Scientist: The target is a DUF2508 family protein from Eubacteriales: MMEHTDANKHVLKLSEEKQHEHLLDEIKEVSRLLACNRQWFELESNQDMIEACIYEDRALQARYRHLLDVAKQQGIAVPPFETYF

The starting nanobody, numbered sequentially along its chain, is: QVQLQESGGGLVQAGGSLRLSCAASGSVSSINEVTWYRQAPGKQREWVATMLLDGVLLYASSVEGRFTLSRDNAKNTVYLQMNSLKPEDTAVYYCNLWDGGRDYWGQGTQVTVSS

Predicted starting complex, target first:
Amino acid sequence: MMEHTDANKHVLKLSEEKQHEHLLDEIKEVSRLLACNRQWFELESNQDMIEACIYEDRALQARYRHLLDVAKQQGIAVPPFETYF
Amino acid sequence: QVQLQESGGGLVQAGGSLRLSCAASGSVSSINEVTWYRQAPGKQREWVATMLLDGVLLYASSVEGRFTLSRDNAKNTVYLQMNSLKPEDTAVYYCNLWDGGRDYWGQGTQVTVSS
């Protein structure tokens, strides 16, 4: 029999697992965006667009650093293939 | 006050080499990114090279293979080694340093390459 307390505990565990999956998905997405932006950066020859790539890289690095700090504080292991640094 | 100091510019003959330095005078907590730009008279500022936090190095196609970025972590200094210089490389060279939050600009160093 699933008691009221047991049902709430199960829901909270699923919510935490979903939050962890979302965080790892965000890290993976930011890592992908960093790689894509750097490929674009390498190919770009227009000076305004190169400058845009530089600032985009800075924004993504800051976001990536934050997400990694959150994962560390929560004890979530980030797989090596998703680690940017 | 933090201020970037570019150095190492000068007059050199074509085919020669120079090493530019970009160093912060003051307390900079870290060097997350350094970008070199150059500007010749009457021209738009041109991106030259970027060193990213993880040591990834990116170069403009006009300088790739001739210019090399490096850093000395102990001195918080980034270098631009410029080899096989051409008259087209003549410009004022500027560095921009991003410490993860703020960026800093130097006043530039003149590089003149004579034929």

Colleague: All structures and outcomes here are computational predictions, assessed at the interface rather than measured.

Scientist: The first step is T35V/T50S/L53F. Binder T35 in CDR1 grazes target I54. In CDR2, T50 grazes target F41 and I54, while L53 rests against F85. What happens?

Colleague: The combination is predicted to impair binding, so the starting design remains the baseline. No reliable pose emerges, and the three mutations cannot be separated.

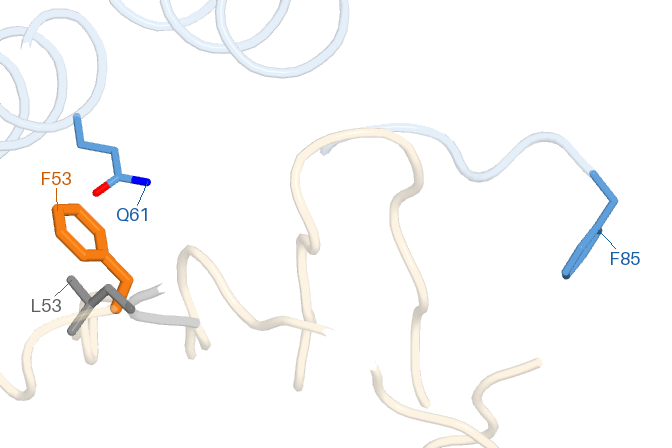
L53F near target Q61 and F85, with the old side chain gray, the new one orange and target residues blue. Only one of the repeated predictions is pictured each time, with dashes for its possible hydrogen bonds; a bond that most other predictions lack is treated as absent in the text.

Scientist: What about N32D/G100M? Binder N32 in CDR1 lies at the edge of target R65, and G100 in CDR3 hydrogen-bonds to that arginine through its backbone.

Colleague: It scores below the baseline, with no dependable placement. Glycine may allow a loop shape that methionine disfavors, though the new aspartate could also be responsible.

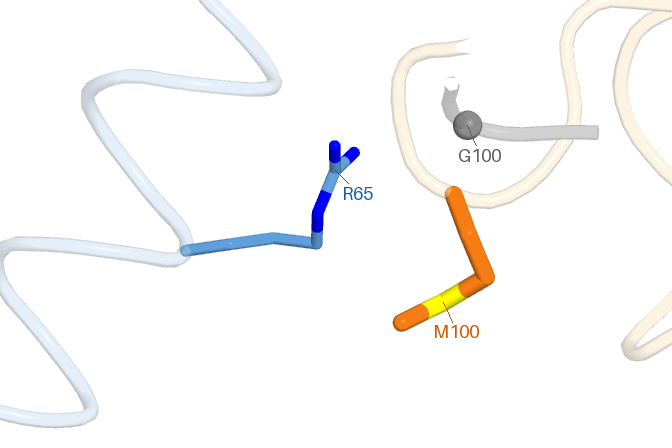
G100M beside target R65.

Scientist: T50E/L52I/G100S changes T50 and G100 again, along with CDR2's L52, which lies against target R38 and D57.

Colleague: Predicted affinity is lower, and the binding geometry is uncertain. One possibility is that glutamate is poorly suited to the nonpolar surroundings of target F41 and I54.

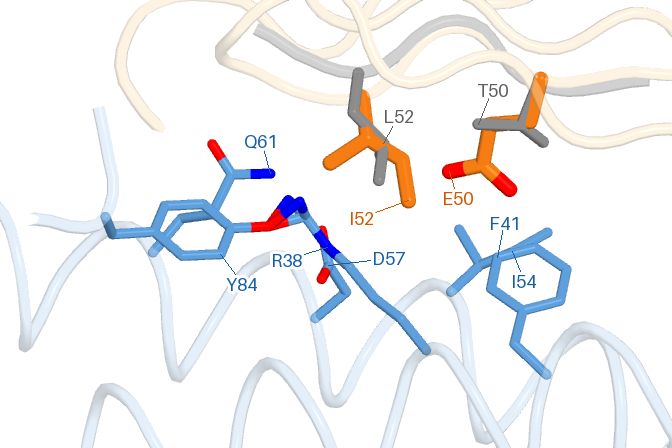
L52I and T50E overlaid on the earlier pose, near target R38, F41, I54 and D57.

Scientist: And W98A alone? That CDR3 tryptophan leans on target R58.

Colleague: It is computed to be unfavorable, and the model cannot settle on a pose. A broad aromatic ring makes a good surface for arginine to lie against, which alanine's methyl group probably cannot replace.

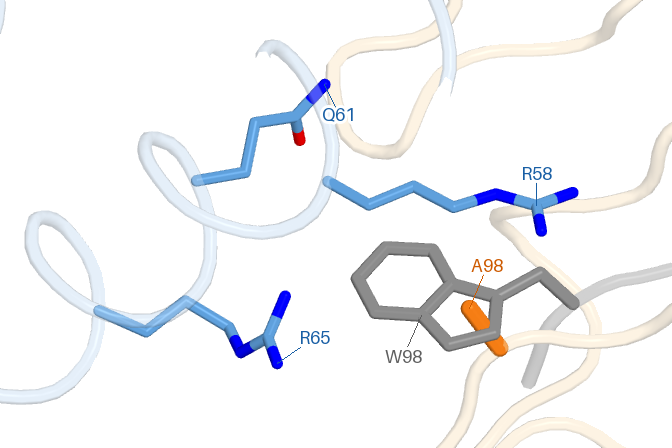
W98A with target R58, Q61 and R65.

Scientist: Next is D54L/L58G/G100S. In CDR2, D54 forms a salt bridge with target R38, and L58 covers target F41 and E42. G100 has its backbone bond to R65.

Colleague: This scores below the baseline and yields no trustworthy complex. Removing both a charge pair and a packing side chain could be costly, but the individual effects are unknown.

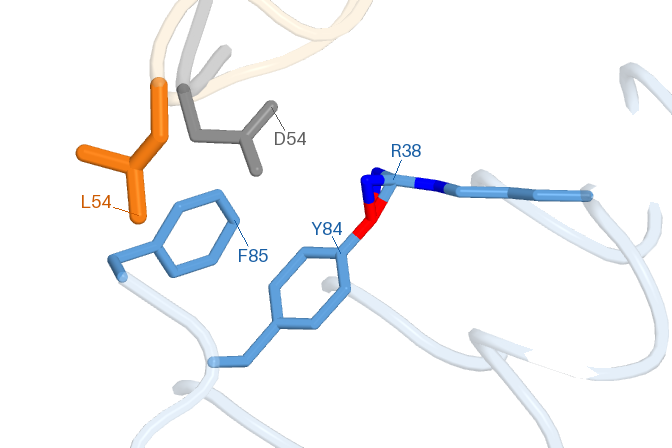
D54L overlaid on the earlier pose, near target R38, Y84 and F85.

Scientist: Suppose binder L58, over target F41 and E42, changes by itself, as L58R.

Colleague: Predicted affinity is about the same, so the baseline stays. Arginine keeps the packing and hydrogen-bonds to the backbone of target F41 and E44. The pose shifts, with binder L52 gaining contact with F41 and framework W47 losing it. The gains and losses may cancel.

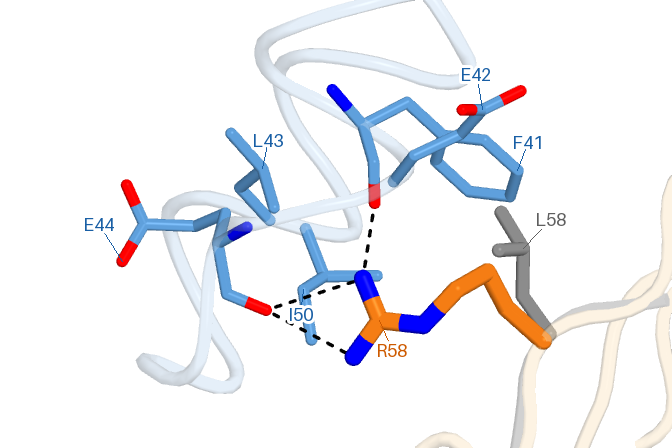
L58R near target F41, E42 and E44, with the old binder overlaid on the new pose.

Scientist: How about E33Q in CDR1? The glutamate packs against target R58 and forms a salt bridge with it, while sitting close to target D57.

Colleague: It is predicted to improve binding greatly and becomes the baseline. Q33 still lies against R58, and hydrogen-bonds to it, to D57 and to the backbone of target I54. Binder N32 also gains hydrogen bonds to target Q61, as does binder Y37 to target E51. The likely lesson is that a salt bridge can come with repulsion from a neighboring acid. A neutral amide avoids this, and can both donate and accept hydrogen bonds.

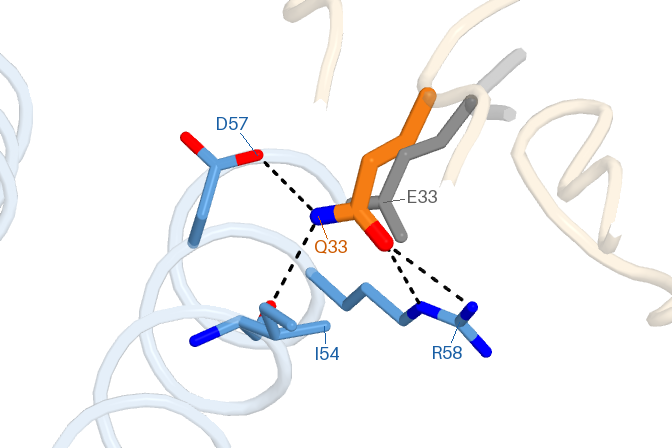
E33Q among target I54, D57 and R58.

Scientist: Then comes Q33I/L58A, replacing that hydrogen-bonding glutamine and the leucine over target F41 and E42.

Colleague: The pair is computed to be unfavorable. Binder I33 only packs against target I54, and A58 touches only F41. Some new packing appears elsewhere, but it apparently cannot make up for the lost hydrogen bonds and the smaller side chain at 58.

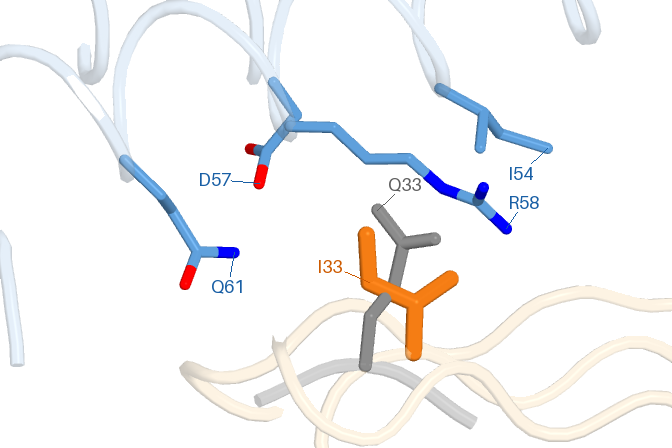
Q33I with target I54, D57, R58 and Q61.

Scientist: In the baseline, binder T50 sits against target F41, L52 against R38, and CDR3's D103 pairs with target R58. What does T50L/L52V/D103E do?

Colleague: Predicted affinity is far lower, without a credible pose. Enlarging position 50 while shortening 52 might spoil the fit of CDR2, although no mutation is isolated.

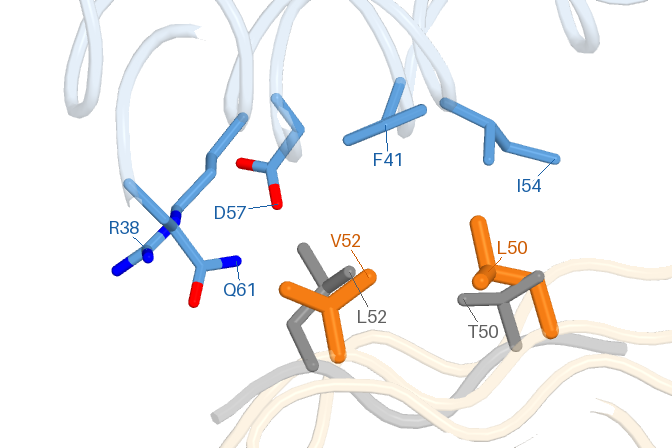
L52V and T50L near target R38, F41 and I54.

Scientist: Consider L58S/W98Y/D103S. Binder L58 covers target F41 and E42, W98 now contacts target R58 and Q61, and D103 supplies its salt bridge.

Colleague: That scores far below the baseline, and its placement is unresolved. Every side chain shrinks and a charge disappears, plausibly weakening both ends of the interface together.

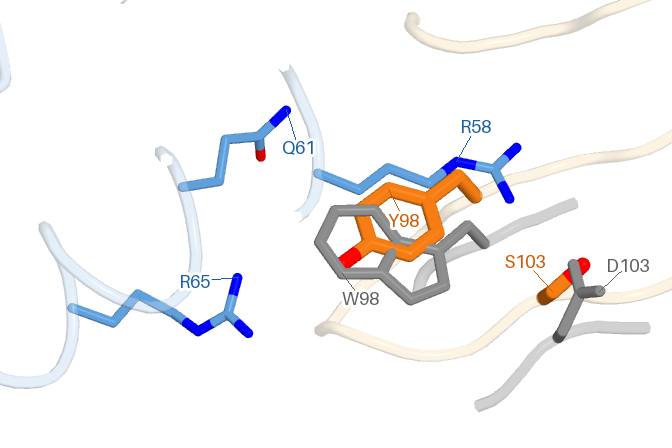
W98Y and D103S with target R58, Q61 and R65.

Scientist: And Q33N/L52D/L58N? These replace the glutamine bonded to target I54, D57 and R58, and the leucines against R38 and F41.

Colleague: They are predicted to impair binding severely. With no convincing structure, any explanation is tentative: asparagine may be too short for the bonds Q33 makes, and both leucine sites lose nonpolar surface.

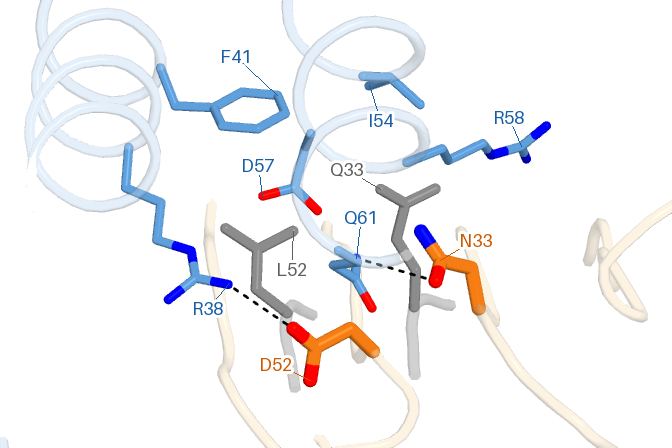
Q33N and L52D near target R38, I54, D57 and R58.

Scientist: The next step is L53P/V56R/D103E. Binder L53 contacts target Q61 and F85, V56 in CDR2 just brushes R38, and D103 pairs with target R58.

Colleague: It scores above the baseline and replaces it. P53 rests against R38. R56 packs along target R38 and E42 and forms a salt bridge with E42. E103 keeps its salt bridge and adds a hydrogen bond to target Y55, while binder N32 loses its backbone bond to Q61. Longer charged side chains may reach more partners, but the credit belongs to the set.

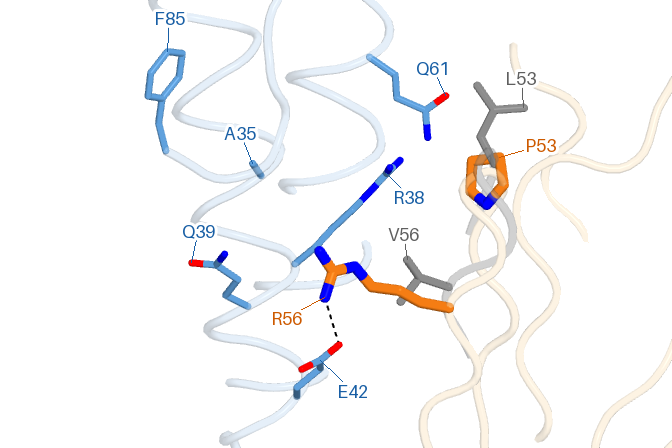
V56R and L53P near target R38, E42, Q61 and F85.

Scientist: What about P53L/D54I? Both binder residues lie against target R38, and D54 also forms a salt bridge with it.

Colleague: This is computed to be strongly unfavorable. L53 only skims target Q61, binder I54 contacts F85, and R56 loses its packing against E42. Neither new residue engages R38, which probably explains much of the drop.

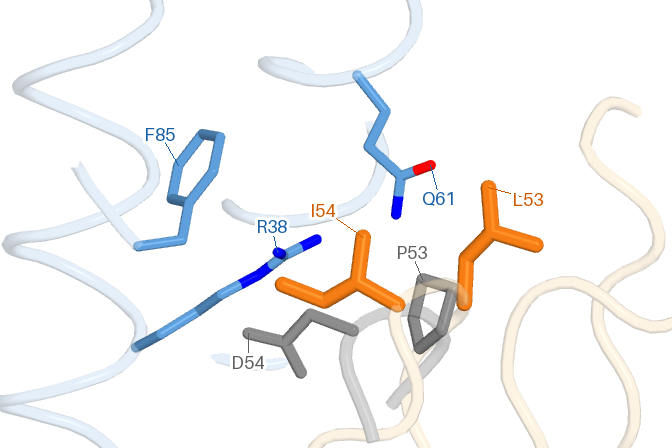
D54I and P53L with target R38, Q61 and F85.

Scientist: Q33E/P53N/R56V alters the glutamine at target D57 and R58, the proline on R38, and the arginine paired with E42. How does it fare?

Colleague: Predicted affinity is much lower. N53 hydrogen-bonds to target R38 and Q61, but V56 makes no persistent contact. E33 regains its salt bridge and again sits beside the negative D57. That fits the earlier single mutation at 33, though losing R56 may contribute too.

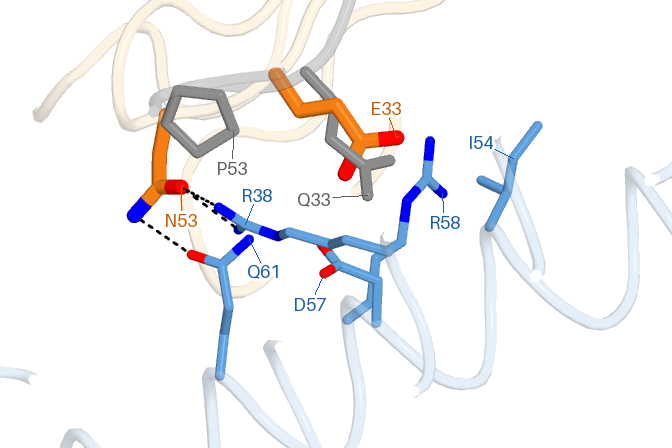
Q33E and P53N near target R38, D57, R58 and Q61.

Scientist: Now P53Q/L58Q, replacing the proline against target R38 and the leucine over F41 and E42.

Colleague: The pair is predicted to improve binding and is carried forward as the baseline. Q53 hydrogen-bonds to R38. Q58 bonds to the backbone of target F41, E42 and E44 while packing against target F41 and I50. Binder Y37 and W47 lose hydrogen bonds, and W47 leaves F41. Glutamine seems to suit this mix of exposed backbone and nonpolar surface. Still, arginine at 58 also reaches the backbone without a net gain, so those bonds alone may not explain it.

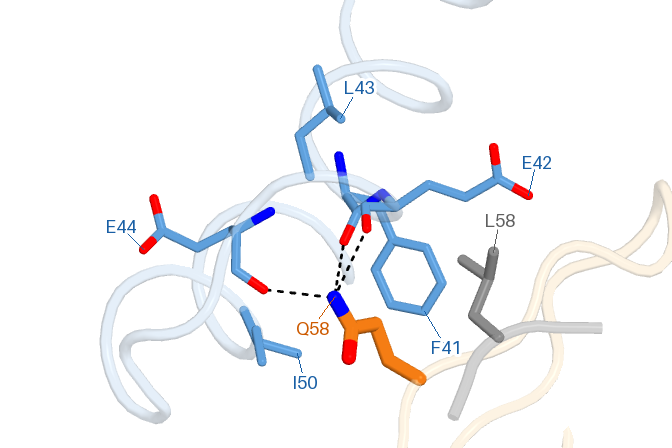
L58Q with target F41, E42, E44 and I50.

Scientist: What does T50D do by itself? The binder's threonine now nestles against target F41 and I54.

Colleague: It scores far below the baseline, and no reliable pose remains. Placing a carboxylate against nonpolar side chains probably strips away its water without adequate compensation. The earlier step containing T50E is consistent with that.

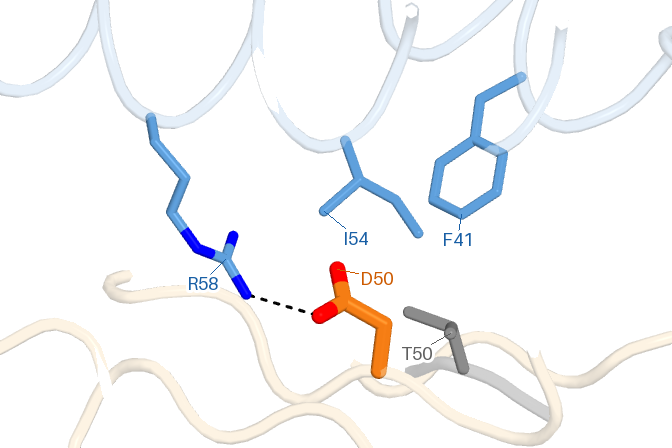
T50D near target F41, I54 and R58.

Scientist: And L57I? This CDR2 leucine makes only glancing contact with target F41 and E42.

Colleague: Predicted binding is essentially unchanged, and the baseline keeps leucine. Isoleucine merely brushes F41, so a similar side chain at this peripheral position probably has little to gain or lose.

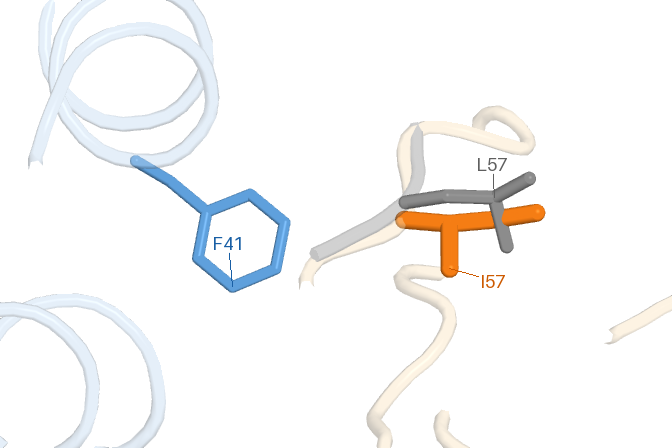
L57I beside target F41.

Scientist: Take L52D/D54S. Binder L52 lies against target R38 and F41, and D54 packs against R38, though without a salt bridge in this baseline.

Colleague: The result is computed to be highly unfavorable. Neither replacement holds a lasting contact. Binder Q33 and T50 also lose interactions with target I54, although framework R45 and W47 gain contacts. An acid near R38 does not guarantee a salt bridge, and the original packing appears to matter more.

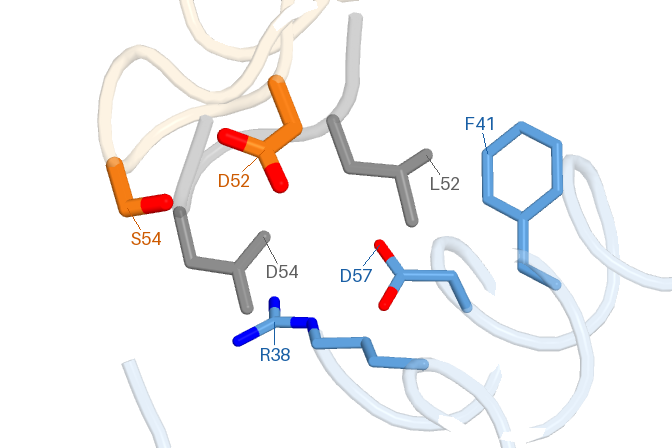
L52D and D54S with target R38, F41 and D57.

Scientist: What of Q33M/L52P/R56H? Binder Q33 bonds to target I54, D57 and R58. L52 and R56 both contact R38 and F41, and R56 pairs with E42.

Colleague: Predicted affinity is far lower, with no well-defined complex. Methionine lacks the amide, proline may distort CDR2, and histidine is shorter than arginine and mostly uncharged. Any of these could contribute.

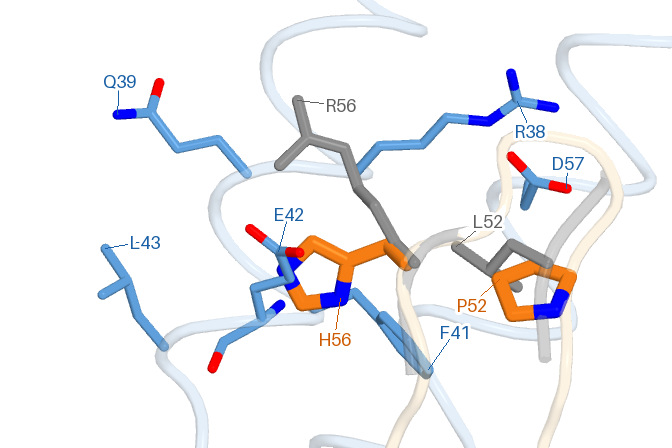
R56H and L52P overlaid on the earlier pose, near target R38, F41 and E42.

Scientist: Which design comes out best overall?

Colleague: The one carrying E33Q/L53Q/V56R/L58Q/D103E. It scores far above the start, and its interface is predicted with confidence: QVQLQESGGGLVQAGGSLRLSCAASGSVSSINQVTWYRQAPGKQREWVATMLQDGRLQYASSVEGRFTLSRDNAKNTVYLQMNSLKPEDTAVYYCNLWDGGREYWGQGTQVTVSS

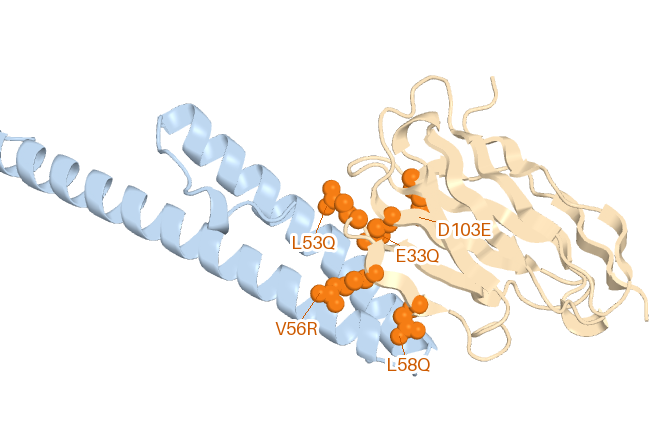
The final complex, with the target pale blue, the binder pale orange and side chains that differ from the start as orange spheres.

Scientist: So what does this target want from a binder?

Colleague: The predictions most clearly favor neutral glutamine at binder position 33, bonding to both target D57 and R58. Around target R58, they also favor the large aromatic W98 and an acid at 103, with G100 offering its backbone to R65.

Along target R38, F41 and E42, they favor small, uncharged T50, nonpolar L52 and a retained D54, joined by positively charged R56 and hydrogen-bonding glutamines at 53 and 58. Framework W47 adds packing against target Q47 and I50. Most of these CDR2 preferences come from combined mutations, so they are less certain individually.

The predictions argue against an acid at binder 33 or 50, against cutting W98 down to alanine, and against combinations that give up the CDR2 contacts with target R38.